# Nanobody variants against a Spiroplasma zinc ribbon domain-containing protein

The target, a zinc ribbon domain-containing protein from an unclassified Spiroplasma: MSDGNKNYKKCQSCALAINNDKNRGTNEDGTLSAKYCWHCYKNGQFTQPNINCDEMQQISFSFFKKQHPIKAFFFRKSYFKAIAKLSRWMDKNK

The starting nanobody, numbered sequentially along its chain: EVQLVESGGGLVQAGGSLRLFCAASGFTLDFYAMAWLRQAPGKRREWVALITIFGGTEYADSVKDRFTISRDNAKNTVSLQMNSLKPEDTAIYFCARDDNRGYDLWGQGTQVTVSS

This is the structural model for those sequences.
Amino acid sequence: MSDGNKNYKKCQSCALAINNDKNRGTNEDGTLSAKYCWHCYKNGQFTQPNINCDEMQQISFSFFKKQHPIKAFFFRKSYFKAIAKLSRWMDKNK
Amino acid sequence: EVQLVESGGGLVQAGGSLRLFCAASGFTLDFYAMAWLRQAPGKRREWVALITIFGGTEYADSVKDRFTISRDNAKNTVSLQMNSLKPEDTAIYFCARDDNRGYDLWGQGTQVTVSS
């Protein structure tokens, strides 16, 4: 799946920071995911396999809004664009 | 002070249903994954279900398709709907906060007893 040394700094599903290994999900063989956080990806599978990009944008933004309500007021559109550029959603947007 | 309080346990006939609730106080559930675990008499505590901060769920094989975990962040609660209950589901059920290293906050538990 990954190229051995490539570890993402953000979850490629929800944008949660994953540069700390504590926050990483797990592959089917139990190794840490290079791409996804533990909320989104466990044992080689997405915890919400049927969620679409629009739904993930709304959920992830709701957490961002609770943490940073002033930034959320001004940066909603750019936040949504950033989620849509994550690798989980890029092939589905083609 | 942070705490979790379970409720909704009781006695039910096999094949019946119960809904457990876990109320959090002193912190908001929004930013935490939450789990249900259970301990039957004479057995080790076992994991039952997980709900992530985004609503993703996982279940132990023994309860899959019979139990449903859900969260209501507005009410600061997690619930466990238990359908098609079996005598082997008899246990004390605990709500716990999952931090991906273990469980750092537990409730006192609620007893579920399923009679045959």
């Amino acid at each position: 799946m990954s190229d051995g040394n490539k570890n993402y700094k953000k979850c490629q599903s929800c944008a949660l920071a994953i540069n700390n290994d504590k926050n990483r999900g797990t592959n089917e063989d139990g190794t840490l995911s290079a791409k996804y956080c533990w909320h989104c990806y466990k044992n080689g599978q997405f915890t919400q396999p049927n969620i679409n990009c629009d739904e993930m944008q709304q959920i992830s933004f709701s957490f961002f809004k609770k943490q940073h309500p002033i930034k959320a007021f001004f940066f909603r559109k750019s936040y949504f664009k950033a989620i849509a550029k994550l690798s989980r959603w890029m092939d589905k947007n083609k | 002070e942070v705490q979790l309080v379970e409720s909704g346990g009781g006695l039910v006939q096999a094949g019946g249903s119960l809904r457990l609730f876990c109320a959090a106080s002193g912190f908001t559930l929004d930013f935490y994954a939450m789990a249900w675990l259970r301990q039957a008499p004479g057995k080790r505590r076992e994991w039952v279900a997980l709900i992530t901060i985004f609503g993703g769920t996982e279940y132990a094989d023994s309860v899959k398709d019979r139990f449903t975990i859900s969260r209501d962040n507005a009410k600061n609660t997690v619930s466990l709907q238990m359908n098609s209950l079996k005598p082997e589901d008899t246990a004390i059920y605990f709500c716990a906060r999952d931090d991906n290293r273990g469980y750092d906050l537990w409730g006192q538990g609620t007893q579920v007893t399923v009679s045959s």

All structures and binding effects here are computed estimates that await experimental confirmation.

## The binder's loops around target Trp38, Lys22 and Phe63

If methionine is introduced in place of the binder's Asp98, the predicted verdict for binding is a large impairment. In the starting design, this CDR3 aspartate rests against target Trp38. The variant cannot be placed reliably on the target, so its contacts are unknown, but a longer, uncharged side chain may fit poorly here. The starting sequence remains the working design.

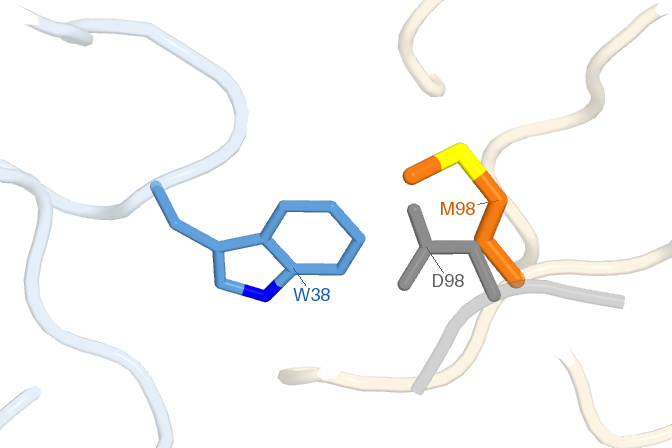
Methionine in place of binder Asp98 near target Trp38, with the old side chain gray, the new one orange and the target blue. Only one of the repeated predictions is pictured each time, with dashes for its possible hydrogen bonds; the text counts only contacts that most of the models share.

For valine in place of binder Phe54 together with threonine in place of Asn100, the computed consequence is a large loss in complex formation. Phe54, in CDR2, lies among target Cys14, His39, Cys40, Ile59 and Phe63, while Asn100, in CDR3, contacts target Trp38 and hydrogen-bonds to the Lys22 backbone. No dependable complex emerges. Either β-branched replacement could fall short of its partners, and neither is kept.

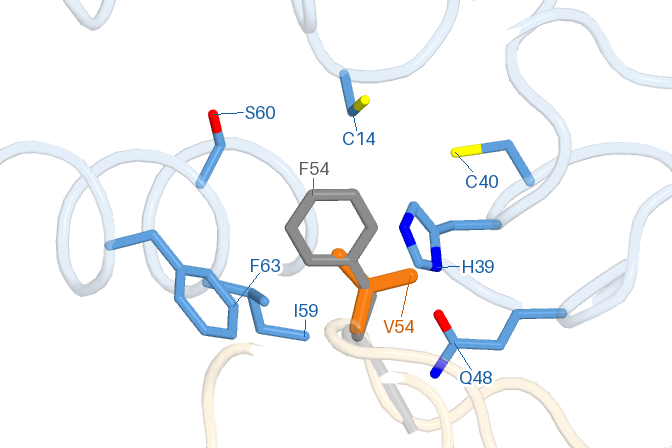
Valine in place of binder Phe54, laid onto the earlier design's pose near target Cys14, His39, Ile59 and Phe63.

Glutamine in place of Arg101 in the binder is expected to leave affinity about the same. The CDR3 arginine touches target Lys22, bringing like charges close together. Glutamine keeps the contact without the charge, which suggests that the repulsion costs little. The working design retains arginine.

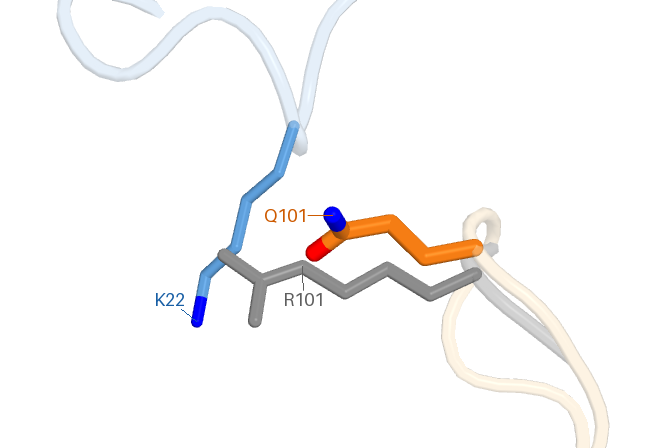
Glutamine in place of binder Arg101 beside target Lys22.

If CDR1 receives tryptophan in place of Phe31 and isoleucine in place of Ala33, predicted binding is severely impaired. Binder Phe31 lies against target Phe63, Lys66 and Gln67, and Ala33 against target Trp38. Both mutations add bulk where the surfaces already meet, so crowding is plausible, although the variant's position is too uncertain to show it. Both are dropped.

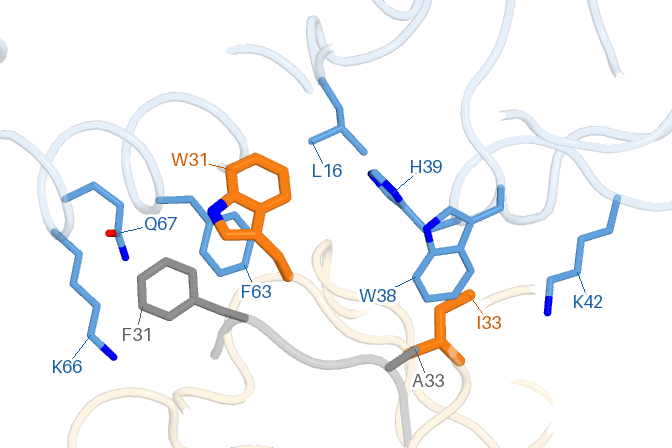
Tryptophan in place of binder Phe31 and isoleucine in place of Ala33, near target Trp38, Phe63, Lys66 and Gln67.

With glutamine in place of binder Asn100, the modelled consequence for complex formation is a loss, and no trustworthy arrangement is found. Glutamine carries the same amide one methylene farther out. Asparagine's length may be what lets it bond to the target's Lys22 backbone while lying against Trp38, and it stays in the working design.

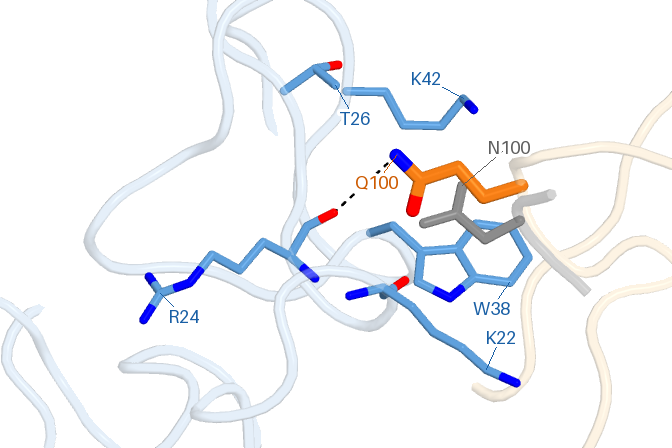
Glutamine in place of binder Asn100 near target Lys22, Arg24 and Trp38.

Isoleucine in place of Ala33 alone in the binder is expected to lower affinity sharply, again without a reliable complex. Alanine's methyl group already reaches target Trp38, probably leaving no room for a branched chain. This mutation, also discarded, is enough to account for the earlier CDR1 result, so the effect of tryptophan at binder position 31 remains unknown.

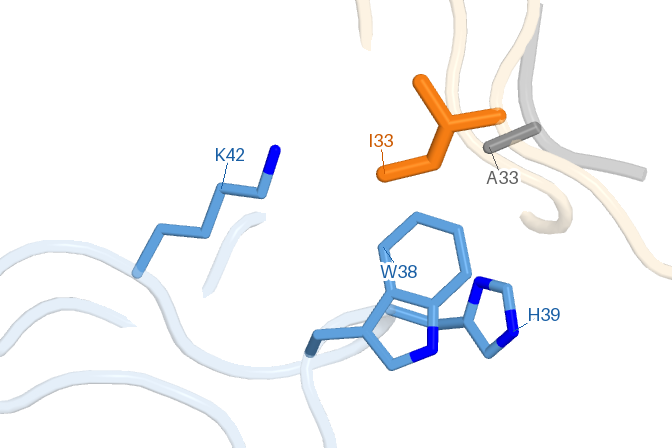
Isoleucine in place of binder Ala33 near target Trp38, His39 and Lys42.

## CDR2 and the target surface around His39 and Thr47

If arginine is introduced in place of binder Phe54 and tyrosine in place of Thr57, the prediction is a large impairment of binding. Arginine would bring a charge into the largely nonpolar site formed by target Cys14, Ile59 and Phe63. Tyrosine would add a ring where threonine only grazes target Thr47. With no credible complex and two simultaneous mutations, the cause is unresolved, and the working design is unchanged.

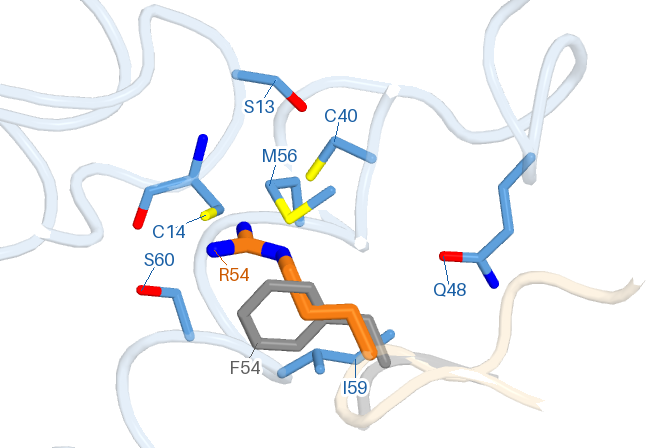
Arginine in place of binder Phe54, laid onto the earlier design's pose near target Cys14, Met56 and Ile59.

For methionine in place of binder Glu58, the computed consequence is a gain in complex formation. Glutamate touches target Lys42 without forming a salt bridge. Methionine keeps that contact and also reaches target Thr47, as does binder Thr52 in this variant. A flexible nonpolar chain probably suits the lysine's hydrocarbon stem and the threonine's methyl group. Met58 enters the working design.

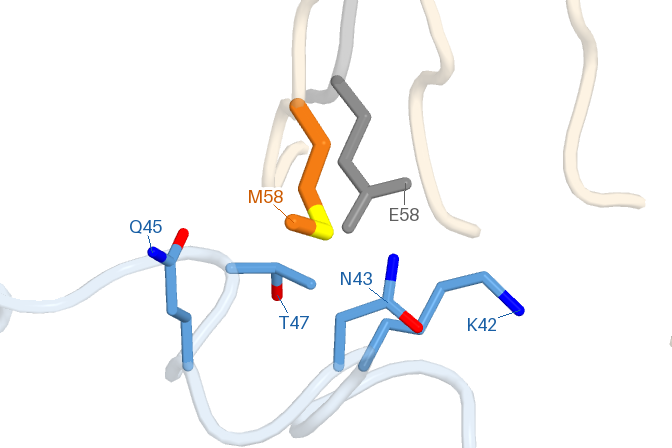
Methionine in place of binder Glu58 near target Lys42, Gln45 and Thr47.

Tyrosine in place of Thr52 with phenylalanine in place of Gly56 in the binder is expected to lower affinity. Tyr52 still touches target His39 and Thr47 but lacks threonine's hydrogen bond to the His39 backbone. Phe56 covers target Thr47, Gln48 and Ile51, where glycine made little contact, and binder Asp99 gains a salt bridge to target Lys22.

However, binder Phe31 parts from target Lys66, binder Leu50 parts from target Lys42, and the Phe54 backbone loses its hydrogen bond to target Gln48. The added rings appear to unsettle the existing fit, and neither is adopted.

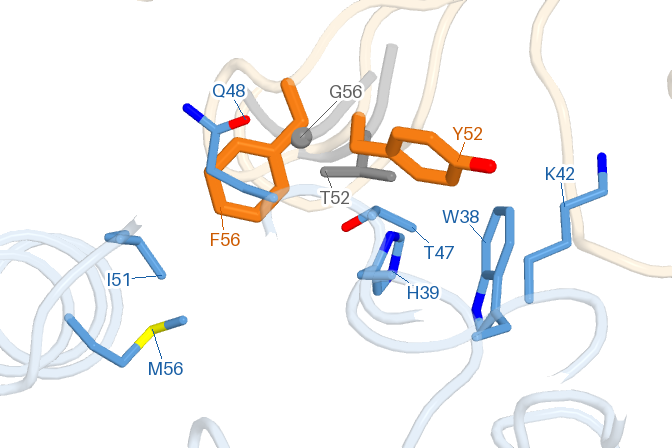
Tyrosine in place of binder Thr52 and phenylalanine in place of Gly56, near target His39, Thr47, Gln48 and Ile51.

If leucine is introduced in place of binder Phe54, predicted binding improves. Leucine preserves the contacts with target Cys14, Ile59 and Phe63 and the backbone hydrogen bond to Gln48. It gives up target His39 and Cys40, and binder Thr52 no longer touches target Thr47. Lost contacts do not explain a gain, though leucine may sit more easily in this nonpolar site than a rigid ring. Leu54 joins Met58 in the working design.

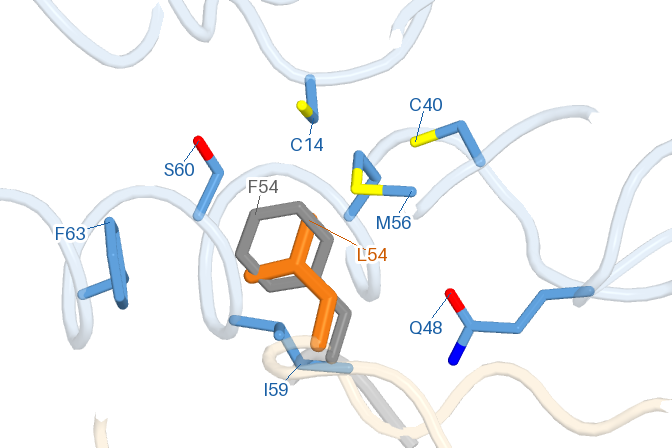
Leucine in place of binder Phe54 near target Cys14, Gln48, Ile59 and Phe63.

With tyrosine in place of binder Thr52 and leucine in place of Ile53, the modelled consequence for complex formation is a large loss. Tyr52 trades the hydrogen bond to target His39 for a broader footprint across Trp38, His39 and Thr47. Leu53 touches target His39 and Phe63 as isoleucine does and bonds to His39 through its backbone, while binder Leu54 reaches target Met56.

These gains seem to be outweighed elsewhere. The backbone hydrogen bond between binder Thr57 and target Thr47 disappears, as do the contacts of binder Phe31 with target Lys66 and binder Leu50 with target Lys42. The pair is set aside.

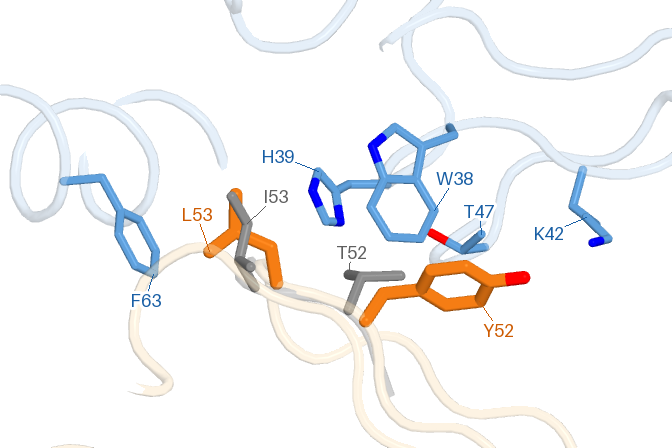
Tyrosine in place of binder Thr52 and leucine in place of Ile53, near target Trp38, His39, Thr47 and Phe63.

Tyrosine in place of Thr52 alone in the binder is expected to lower affinity. The ring again spans target Trp38, His39 and Thr47 at the cost of threonine's hydrogen bond. Binder Leu50 loses target Lys42, and binder Thr57 and Asn100 lose their hydrogen bonds to the target backbone at Thr47 and Arg24, respectively. With these neighbours, the ring seems to displace more than it adds, so threonine stays.

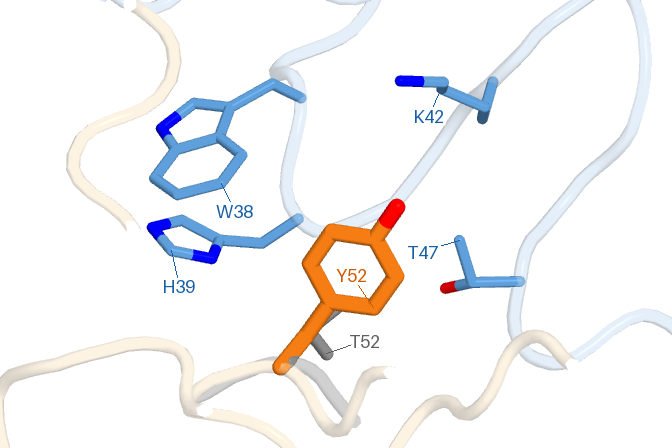
Tyrosine in place of binder Thr52 near target Trp38, His39, Lys42 and Thr47.

If tyrosine in place of binder Thr52 is combined with asparagine in place of Asp99, the predicted verdict is impairment. Binder position 99 only brushes target Trp38, with or without its charge. Tyr52 makes the same contacts as before, binder Thr57 again loses its bond to target Thr47, and both Leu50 and Met58 leave target Lys42. The CDR3 mutation offers no evident compensation, and neither is retained.

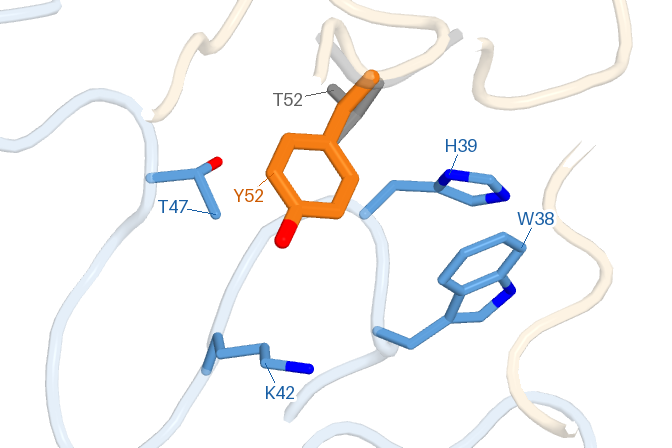
Tyrosine in place of binder Thr52 in this variant, near target Trp38, His39, Lys42 and Thr47.

For leucine in place of binder Ile53 on its own, the computed consequence is a loss in complex formation. Both isomers contact target His39 and Phe63, so the contacts do not explain the difference. Isoleucine's branching may fit this spot better, and the working design keeps it.

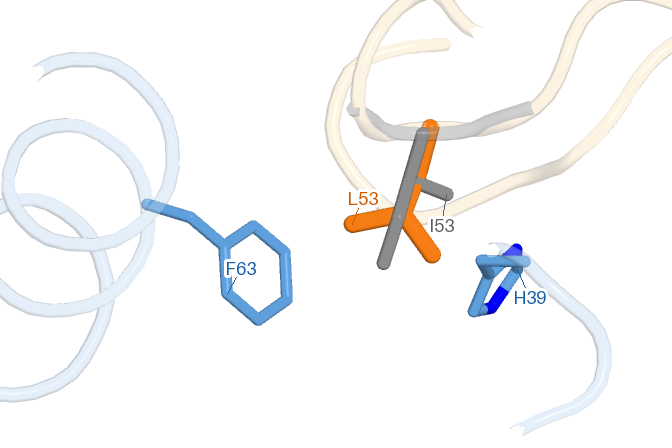
Leucine in place of binder Ile53 beside target His39 and Phe63.

Glutamate in place of Leu50 with tyrosine in place of Thr52 in the binder is expected to raise affinity. Leucine touches target Lys42, whereas glutamate only skims Trp38. Tyr52 again replaces the hydrogen bond to target His39 with contacts across Trp38, His39 and Thr47. Binder Asp30 and Phe31 no longer press against target Lys66, although Asp30 keeps its salt bridge to it.

This time, binder Thr57 and Asn100 keep their hydrogen bonds to the target backbone. Because tyrosine alone is unfavorable in the same background, Glu50 makes the difference, perhaps by accommodating the ring or offsetting the charge of target Lys42. It forms no salt bridge, however, and is untested without Tyr52. Both mutations enter the working design.

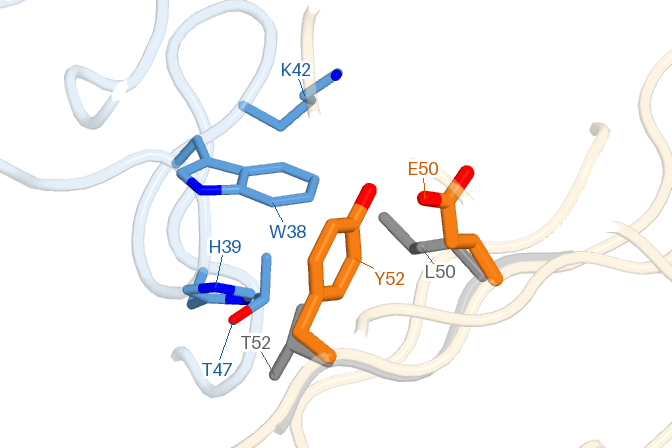
Glutamate in place of binder Leu50 and tyrosine in place of Thr52, near target Trp38, His39, Lys42 and Thr47.

## CDR1 at target Trp38

If leucine is introduced in place of binder Ala33, predicted binding is greatly impaired, and the variant has no dependable placement. Leucine branches farther from the backbone than isoleucine yet fares similarly, suggesting that size is the obstacle opposite target Trp38. Alanine is retained.

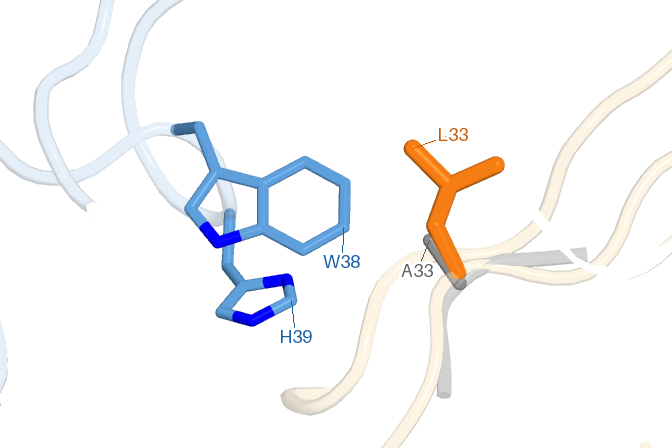
Leucine in place of binder Ala33 near target Trp38 and His39.

## The resulting interface

The best design overall carries Glu50, Tyr52, Leu54 and Met58. It is predicted to bind far better than the starting nanobody, with moderate confidence in the modelled interface.

Its sequence is: EVQLVESGGGLVQAGGSLRLFCAASGFTLDFYAMAWLRQAPGKRREWVAEIYILGGTMYADSVKDRFTISRDNAKNTVSLQMNSLKPEDTAIYFCARDDNRGYDLWGQGTQVTVSS

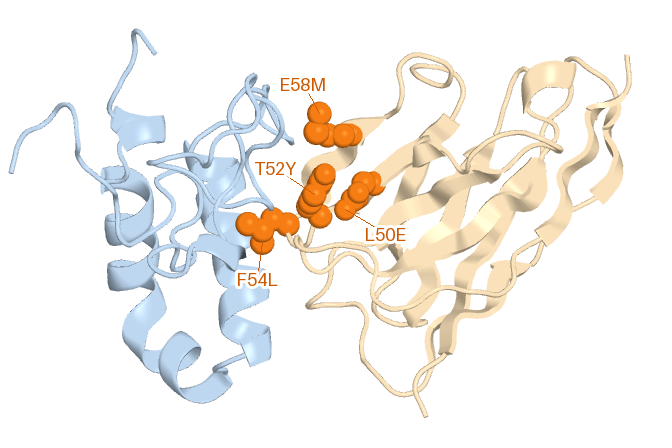
The final complex, with the target pale blue, the binder pale orange and side chains that differ from the start shown as orange spheres.

The predictions favor a close fit around target Trp38, with a small alanine at binder position 33 and short polar residues, aspartate and asparagine, at 98 and 100. Asn100 also bonds to the target backbone at Lys22 and Arg24, while position 101 accepts arginine or glutamine.

The target's nonpolar surface around Cys14, Ile59 and Phe63 favors leucine at binder position 54 and isoleucine at 53, with Phe31 alongside and Asp30 pairing with target Lys66. Target Lys42 and Thr47 favor methionine at binder position 58, next to the backbone hydrogen bond from Thr57. Tyrosine at binder position 52 covers target Trp38, His39 and Thr47, but is favored only in the variant that also carries Glu50.

The predictions argue against bulk at binder position 33, longer side chains at 98 and 100, leucine at 53, and added rings that gain surface at the expense of hydrogen bonds to the target's backbone.